Q: The target is the tail completion protein of an uncultured Caudovirales phage, possibly just one domain of it: MSELPTVYEFSTNVADAKPPQPLPTGEYRATVRGIEPAVSKSSGNQMAVISYFVSPDQYPADYVDGNPEGTTSNFYLSLVDNPRNIWLLKQMCEMHGVVASKRINLTEFMGQDVVVSVSHEDYQGMPQARFRPVRAV

The starting binder is an antibody Fv: VH: QVQLVESGGGLVQPGRSLRLSCAASGFTFSSYFMHWVRQVPGKGLEWVSGISVIRGATVYADFVKGRFTIARDNAKNSLFLQMNSLRAEDTALYYCAKESYLDDNPTSWFDVWGQGTTVTVSS VL: AIQMTQSPSSLSASVGDRVTITCRTSQTISRSLNWYQQKPGKAPKLLIYDASKLQSGVPSRFSGSGYGTDFTLTISSLQPEDFATYFCQQYYDFPLAFGQGTKVEIK

Computed backbone of the complex, before any changes:
């Protein structure tokens, strides 16, 4: 039978913990590290969840507390079949080097690089970084 | 807090050009679809043009195609409308407008508007 | 382009009246319709989005309904502060479009 200790010591005082600081606003190169189909819980609409990764070598000099392995954030792409959204989807495909056609294979987005814009949204009194793709690299 | 401030309106003669500017503050400008909407005396609101976050792709109303060019400078938090070959019917109050957040929901509206800048095209 | 036709162009009503404004579109736009209120000298303010959803901070006397080509804005009990012009706006397809407006006057 393994024994587990009941007392644990940490490198910093747990009472002094602060929320993680979000990636500063600005533009960054991001890589698609995931893309999955999904259904919106609130609307029932079809969407794709794109995971963008920003490498830590791009962090601003004053962003010293960021995740040393990099930053990932999800972007939610609507797949609703209406003309306005299809026009936006065309822009997304072309920006990621994916051929825009009647049939779109989401897996073609994997590993593609784009420039993302990072903004902050307030969530329960704390800022969270939100990534939006803005142009091809 | 969130602000849009238009400038560059004025009185011009038909056939001339004018460039409108919109200075944005209090939000991450590069993350939002931006628009020009005009209010024509006696005709109400008319959508003029939009420029997306994604690729900076542009769309125009039919009545201004080929004459107007929308542009954005994300580094300067600025939106522009270059208006060429102006006509009397272009006389209006021009609003800069920010679109609501869209990336996980196709529902959209203009959530922030500037005060507008007046363009008068007259001999 | 999608044509947007509001009815009536103007109306006069008394405080407490039920007011109904319609917006008709030249092709289906599903639920992709917003309603705005504009008071003199001010920018438009969103009332209703997605045909029927009430924007935060908007009084519950405002409601929207419709799908496809026929849409309605209702003010269940008109108040003095509801003197304004009301616009429908479609976001289904580019070019985006507004209705011509309905001016509501209070007697």
């Amino acid at each position: 039978m393994s024994e587990l200790p009941t007392v644990y010591e940490f490198s910093t005082n747990v009472a002094d913990a602060k929320p993680p600081q979000p990636l500063p606003t600005g533009e960054y190169r991001a890589t698609v590290r995931g893309i999955e189909p999904a259904v919106s819980k609130s609307s029932g609409n079809q969407m794709a969840v794109i995971s963008y990764f920003v490498s830590p070598d791009q962090y601003p000099a004053d962003y010293v507390d960021g995740n040393p392995e990099g930053t990932t954030s999800n972007f939610y792409l609507s797949l609703v079949d209406n003309p306005r959204n299809i026009w936006l989807l065309k822009q997304m495909c072309e920006m990621h080097g994916v051929v825009a056609s009647k049939r779109i294979n989401l897996t073609e987005f994997m590993g593609q690089d784009v420039v993302v814009s990072v903004s902050h949204e307030d969530y329960q009194g704390m800022p969270q970084a939100r990534f939006r793709p803005v142009r091809a690299v | 807090q969130v602000q849009l401030v238009e400038s560059g309106g004025g009185l011009v003669q038909p056939g001339r050009s004018l460039r409108l500017s919109c200075a944005a503050s209090g939000f991450t400008f590069s993350s939002y679809f931006m628009h020009w909407v005009r209010q024509v005396p006696g005709k109400g609101l008319e959508w003029v043009s939009g420029i997306s976050v994604i690729r900076g792709a542009t769309v125009y109303a039919d009545f201004v195609k080929g004459r107007f060019t929308i542009a954005r400078d994300n580094a300067k938090n600025s939106l522009f409308l270059q208006m060429n070959s102006l006509r009397a019917e272009d006389t209006a109050l021009y609003y800069c407008a920010k679109e609501s957040y869209l990336d996980d929901n196709p529902t959209s509206w203009f959530d922030v508007w500037g005060q507008g800048t007046t363009v008068t095209v007259s001999s | 382009a999608i044509q947007m036709t509001q009815s009536p162009s103007s109306l006069s009503a008394s405080v407490g009246d039920r007011v109904t404004i319609t917006c008709r579109t030249s092709q289906t736009i599903s639920r992709s319709l917003n309603w705005y209120q504009q008071k003199p000298g001010k920018a438009p303010k969103l009332l209703i989005y997605d045909a029927s959803k009430l924007q935060s901070g908007v009084p519950s006397r405002f409601s929207g309904s419709g799908y496809g080509t026929d849409f309605t804005l209702t003010i269940s009990s008109l108040q003095p502060e509801d003197f304004a012009t009301y616009f429908c706006q479609q976001y289904y397809d580019f070019p985006l479009a507004f209705g011509q407006g309905t001016k509501v006057e209070i007697k």

How does it sit?

A: HC and LC mark the heavy and light chains, each numbered sequentially; other residues are the target's. CDR-H2, HC F33 and LC F94 gather around the helix bearing W87. CDR-H1 meets the strand at S117 and S119, while CDR-H3 reaches Y76, R84 and R130. All structures and binding changes here are computed, with no measurement to confirm them.

Q: HC A57, in CDR-H2, rests against W87 and Q91. Does A57L strengthen or weaken the predicted complex?

A: It weakens it, so the starting design remains the incumbent. Leucine touches the same residues, but HC S52, I54 and R55 lose helix contacts. The extra bulk probably crowds the loop.

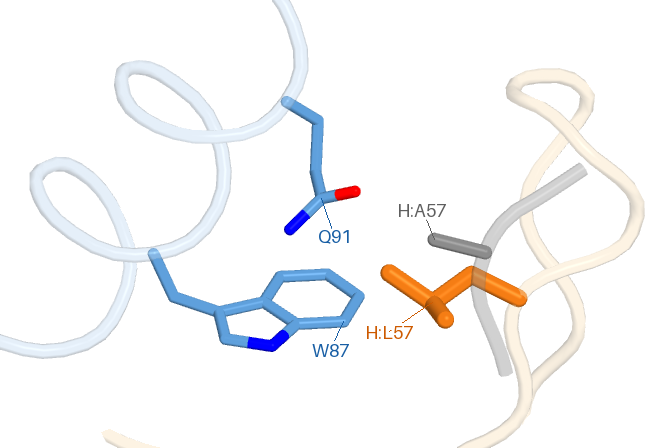
HC A57L beside W87 and Q91, with the old side chain gray, the new one orange and target residues blue. The close-ups each come from a single predicted structure, whose polar contacts are dashed; only those that persist from model to model count as bonds in the text.

Q: HC F33, in CDR-H1, lies against W87 and L88. Does F33E favour binding or disfavour it?

A: Neither, the prediction suggests, and it is not kept. Glutamate trades those hydrophobic contacts for a salt bridge with R132, which may roughly compensate.

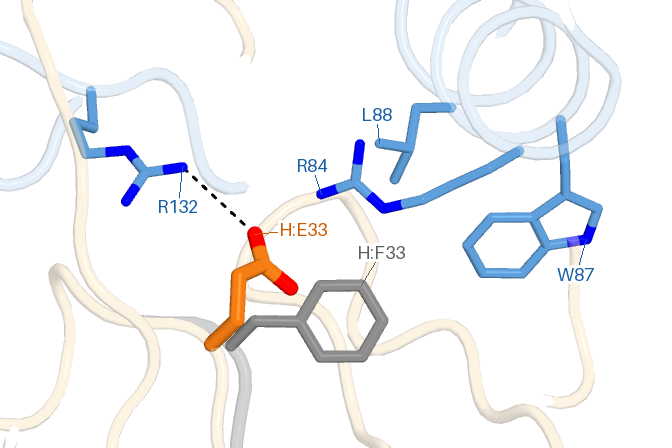
HC F33E with target R84, W87, L88 and R132.

Q: HC V53, in CDR-H2, touches V134. Does V53Q do anything to binding at all?

A: Yes, it is predicted to strengthen it, and this variant becomes the incumbent. Glutamine only grazes P133 and V134, while the HC P106 backbone gains a hydrogen bond to R84. The local contacts don't explain the improvement.

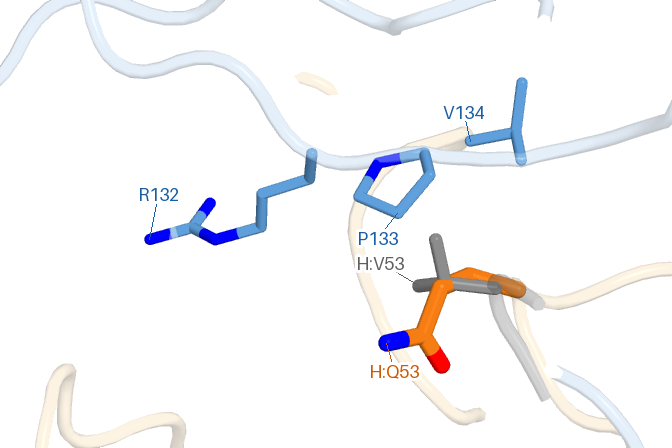
HC V53Q with target R132, P133 and V134.

Q: HC R55 lies along Q91 and M95, forms a salt bridge with E94 and pairs backbones with V134. Would R55I strengthen the binder's grip?

A: No, the modelled grip is far weaker. Isoleucine merely brushes V134, and HC D104 loses S40 and M47. A short, branched, uncharged side chain apparently cannot replace arginine's reach and polarity.

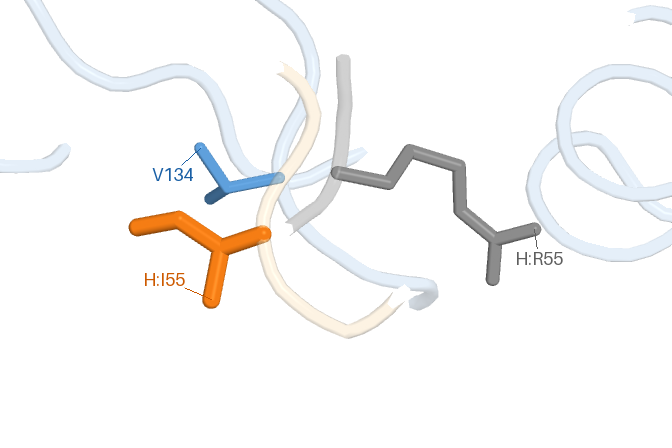
HC R55I near target V134, with the old binder laid onto the new pose.

Q: LC F94, in CDR-L3, sits against R84 and W87. I'm deciding whether to order F94S. Does it bind better or worse than the incumbent?

A: Much worse, by prediction. Serine loses W87 and hardly reaches R84, and several CDR-H3 contacts go too. It is probably too small to cover this surface.

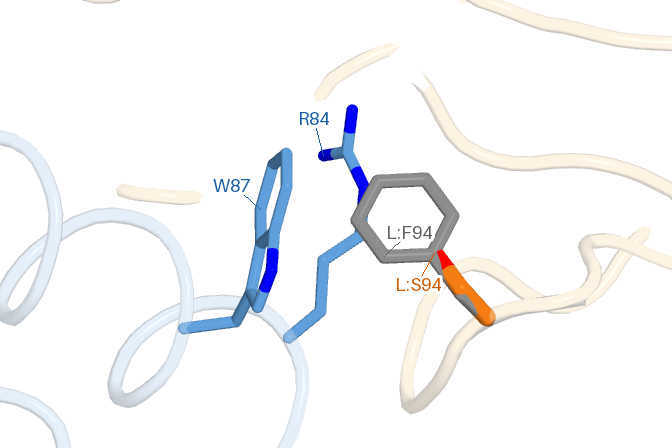
LC F94S with target R84 and W87.

Q: Is F94I, replacing that same LC ring against R84 and W87, predicted to strengthen or weaken binding?

A: Weaken it, though less than serine. Isoleucine retains both partners, but HC P106 loses its contacts with V80 and R84. Hydrophobic bulk seems to replace the ring only partly.

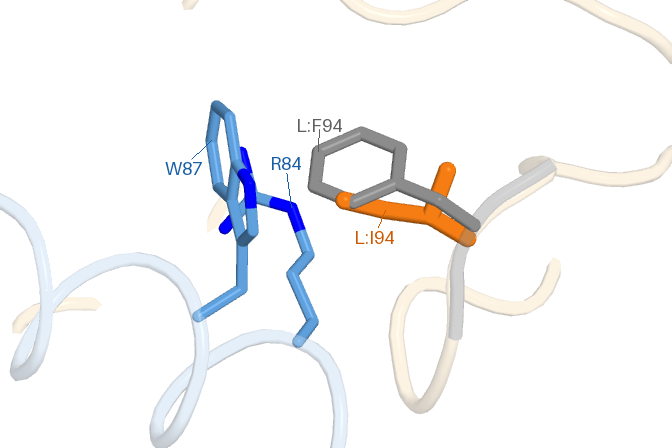
LC F94I with target R84 and W87.

Q: Does LC F94L, again at the R84 and W87 contact, strengthen or weaken the complex?

A: The computed complex is weaker, so phenylalanine stays. Leucine also touches both, while HC V59 loses W87. Together these variants suggest that a flat aromatic face best suits the arginine and tryptophan.

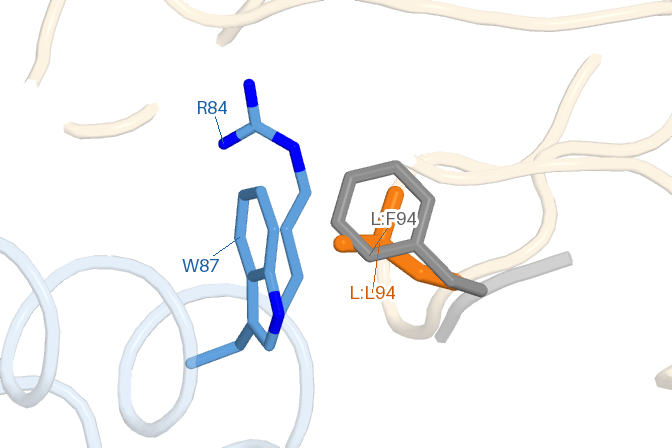
LC F94L with target R84 and W87.

Q: HC D103, in CDR-H3, touches Y76 and forms a salt bridge with R130, close to the like-charged E121. Does D103P favour binding or disfavour it?

A: It favours predicted binding and joins V53Q in the incumbent. Proline keeps the Y76 contact, and HC R55 gains a hydrogen bond to Q91. Relieving repulsion from E121, or stiffening the loop, may outweigh the lost salt bridge.

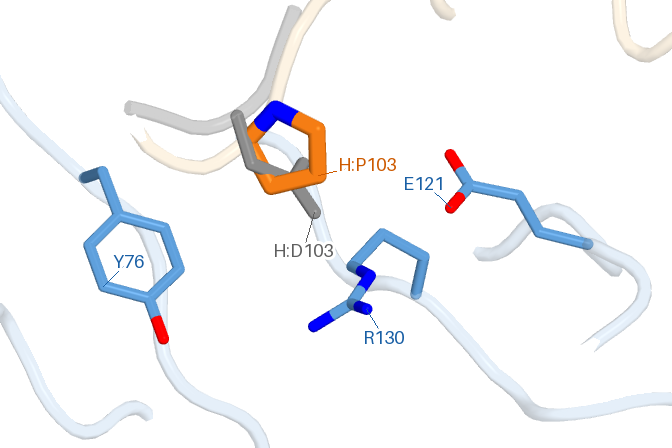
HC D103P with target Y76, E121 and R130.

Q: HC D104 touches M47 and Y76, and its backbone hydrogen-bonds to S40. Does D104E do anything to binding?

A: Not really; it is predicted to be neutral, and aspartate stays. Glutamate gives up S40 and M47 but hydrogen-bonds to Y76, plausibly an even trade that preserves the charge.

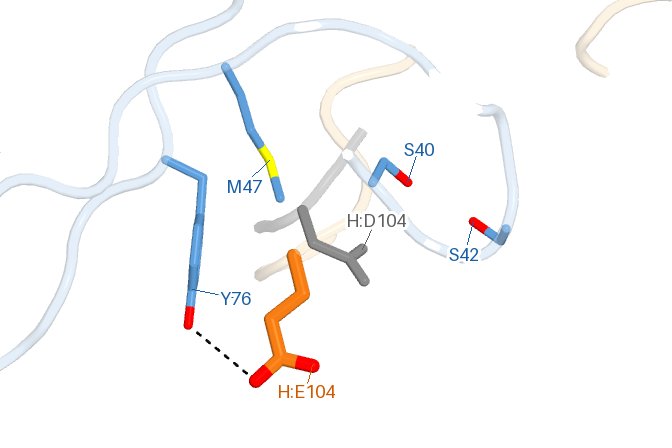
HC D104E with target S40, S42, M47 and Y76.

Q: Next door, HC N105 makes only glancing contact with S43 and N45. Would N105D strengthen the grip?

A: Yes, predicted binding is far stronger, and the mutation is carried forward. Aspartate lies against S42 and hydrogen-bonds to S40 and S43, including the S43 backbone. A carboxylate likely suits this cluster of hydroxyl and backbone donors. Elsewhere, HC Y32 gains hydrogen bonds to S119 and E121.

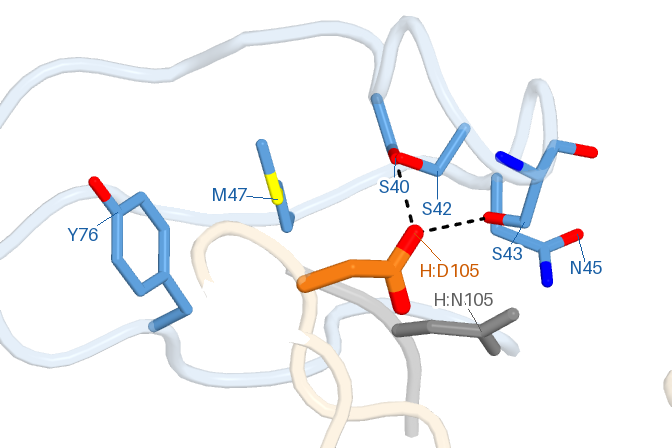
HC N105D with target S40, S42, S43, N45, M47 and Y76.

Q: HC D104 now hydrogen-bonds to S42 and touches Y76. If I ordered D104F, should I expect better or worse binding than the incumbent's?

A: Expect far worse. Phenylalanine keeps Y76 but cannot hydrogen-bond to S42, and HC Y32 loses S119 and E121. The serine loop seems to need a polar partner.

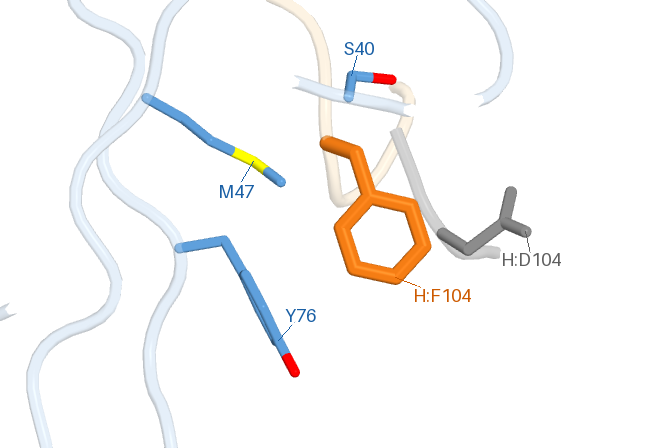
HC D104F with target S40, M47 and Y76, the old binder laid onto the new pose.

Q: In the incumbent, HC F33 rests on W87. Is F33L predicted to strengthen or weaken binding?

A: Weaken it greatly. Leucine loses W87 and just skims L88, and HC Y32 leaves S119. Unlike glutamate, tried in the starting design, leucine offers no salt bridge to offset the missing ring, which may explain the difference.

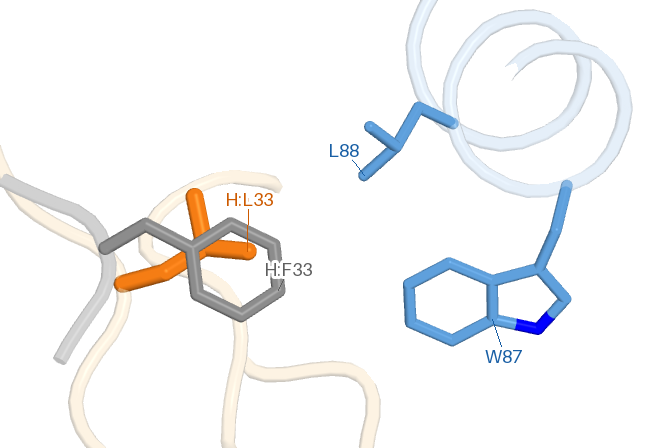
HC F33L with target W87 and L88.

Q: Back at HC D104, with its S42 bond and Y76 contact, does D104W strengthen or weaken the complex?

A: It sharply weakens the modelled complex. As with phenylalanine, Y76 remains while the S42 bond and HC Y32's bonds to S119 and E121 disappear. A larger ring seems no substitute for the carboxylate.

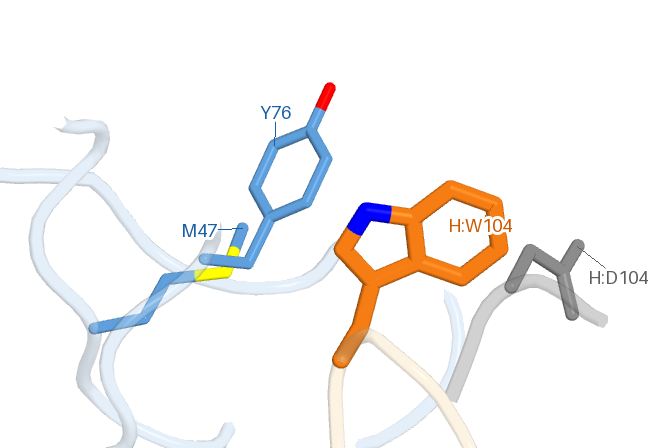
HC D104W with target M47 and Y76, the old binder laid onto the new pose.

Q: HC S31, in CDR-H1, hydrogen-bonds to S117. Does S31D favour binding or disfavour it?

A: The prediction strongly disfavours it. Aspartate keeps that bond, adds one to S119 and forms a salt bridge with R132, yet HC Y32 loses S119 and E121. It may displace its neighbour, although similar losses accompany distant mutations, so the cause is uncertain.

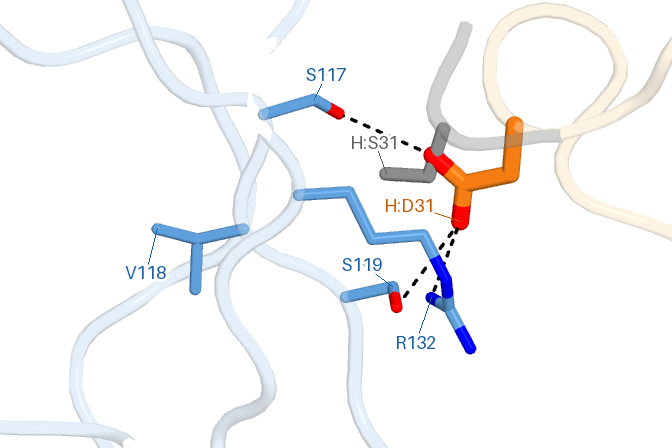
HC S31D with target S117, V118, S119 and R132.

Q: Does HC D104S, replacing the aspartate that meets S42 and Y76, do anything to binding?

A: Yes, predicted binding falls steeply. Serine touches Y76 but misses S42; HC Y32 loses S119, and HC Q53 loses a hydrogen bond to the P133 backbone. Since small and large replacements both suffer, while glutamate was tolerated earlier, the acidic group probably matters more than size.

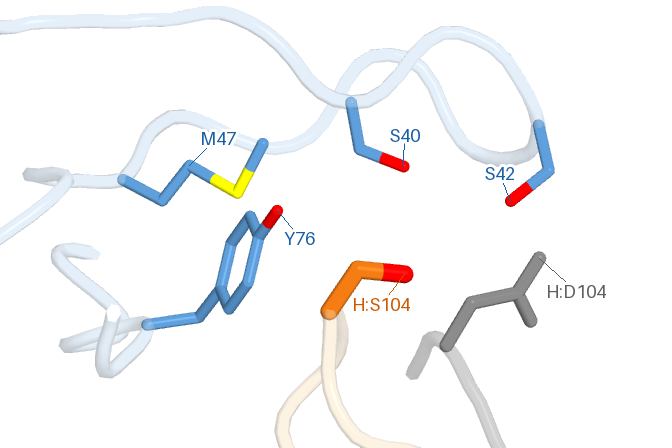
HC D104S with target S40, S42, M47 and Y76, the old binder laid onto the new pose.

Q: Which design comes out best overall?

A: The one carrying HC V53Q, D103P and N105D. It is predicted to bind far better than the start, with a confidently modelled interface.

Its sequence is: VH: QVQLVESGGGLVQPGRSLRLSCAASGFTFSSYFMHWVRQVPGKGLEWVSGISQIRGATVYADFVKGRFTIARDNAKNSLFLQMNSLRAEDTALYYCAKESYLPDDPTSWFDVWGQGTTVTVSS VL: AIQMTQSPSSLSASVGDRVTITCRTSQTISRSLNWYQQKPGKAPKLLIYDASKLQSGVPSRFSGSGYGTDFTLTISSLQPEDFATYFCQQYYDFPLAFGQGTKVEIK

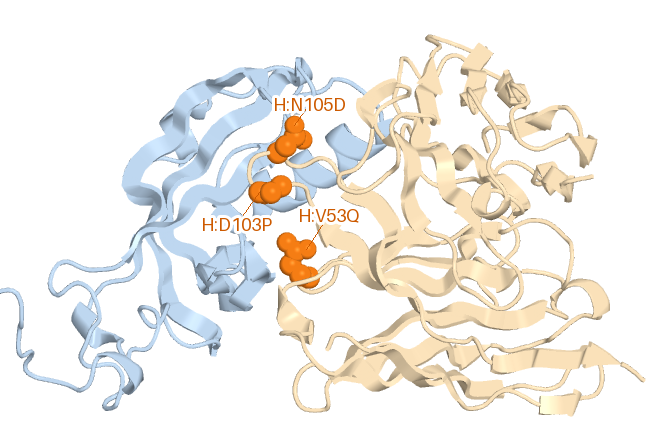
The whole final complex, with the target pale blue, the binder pale orange and side chains that differ from the start as orange spheres.

Q: What does this target want from a binder?

A: Around R84 and W87, the predictions favour aromatic rings at LC F94 and HC F33, with a small residue at HC A57. Nearby, they favour arginine over isoleucine at HC R55, and glutamine at HC Q53, which in the final design hydrogen-bonds to the P133 backbone.

At the serine-rich stretch from S40 to S43, they favour carboxylates at HC D104 and D105, preceded by proline at HC P103. Along the S117 to E121 strand, they favour serine at HC S31, with HC Y32 free to make its hydrogen bonds.

They argue against aliphatic substitutes for those rings, extra bulk at HC A57 and uncharged replacements for HC D104. An added salt bridge is not enough either: the most favoured design gives one up at HC position 103, while gaining one at HC position 31 comes with much weaker predicted binding.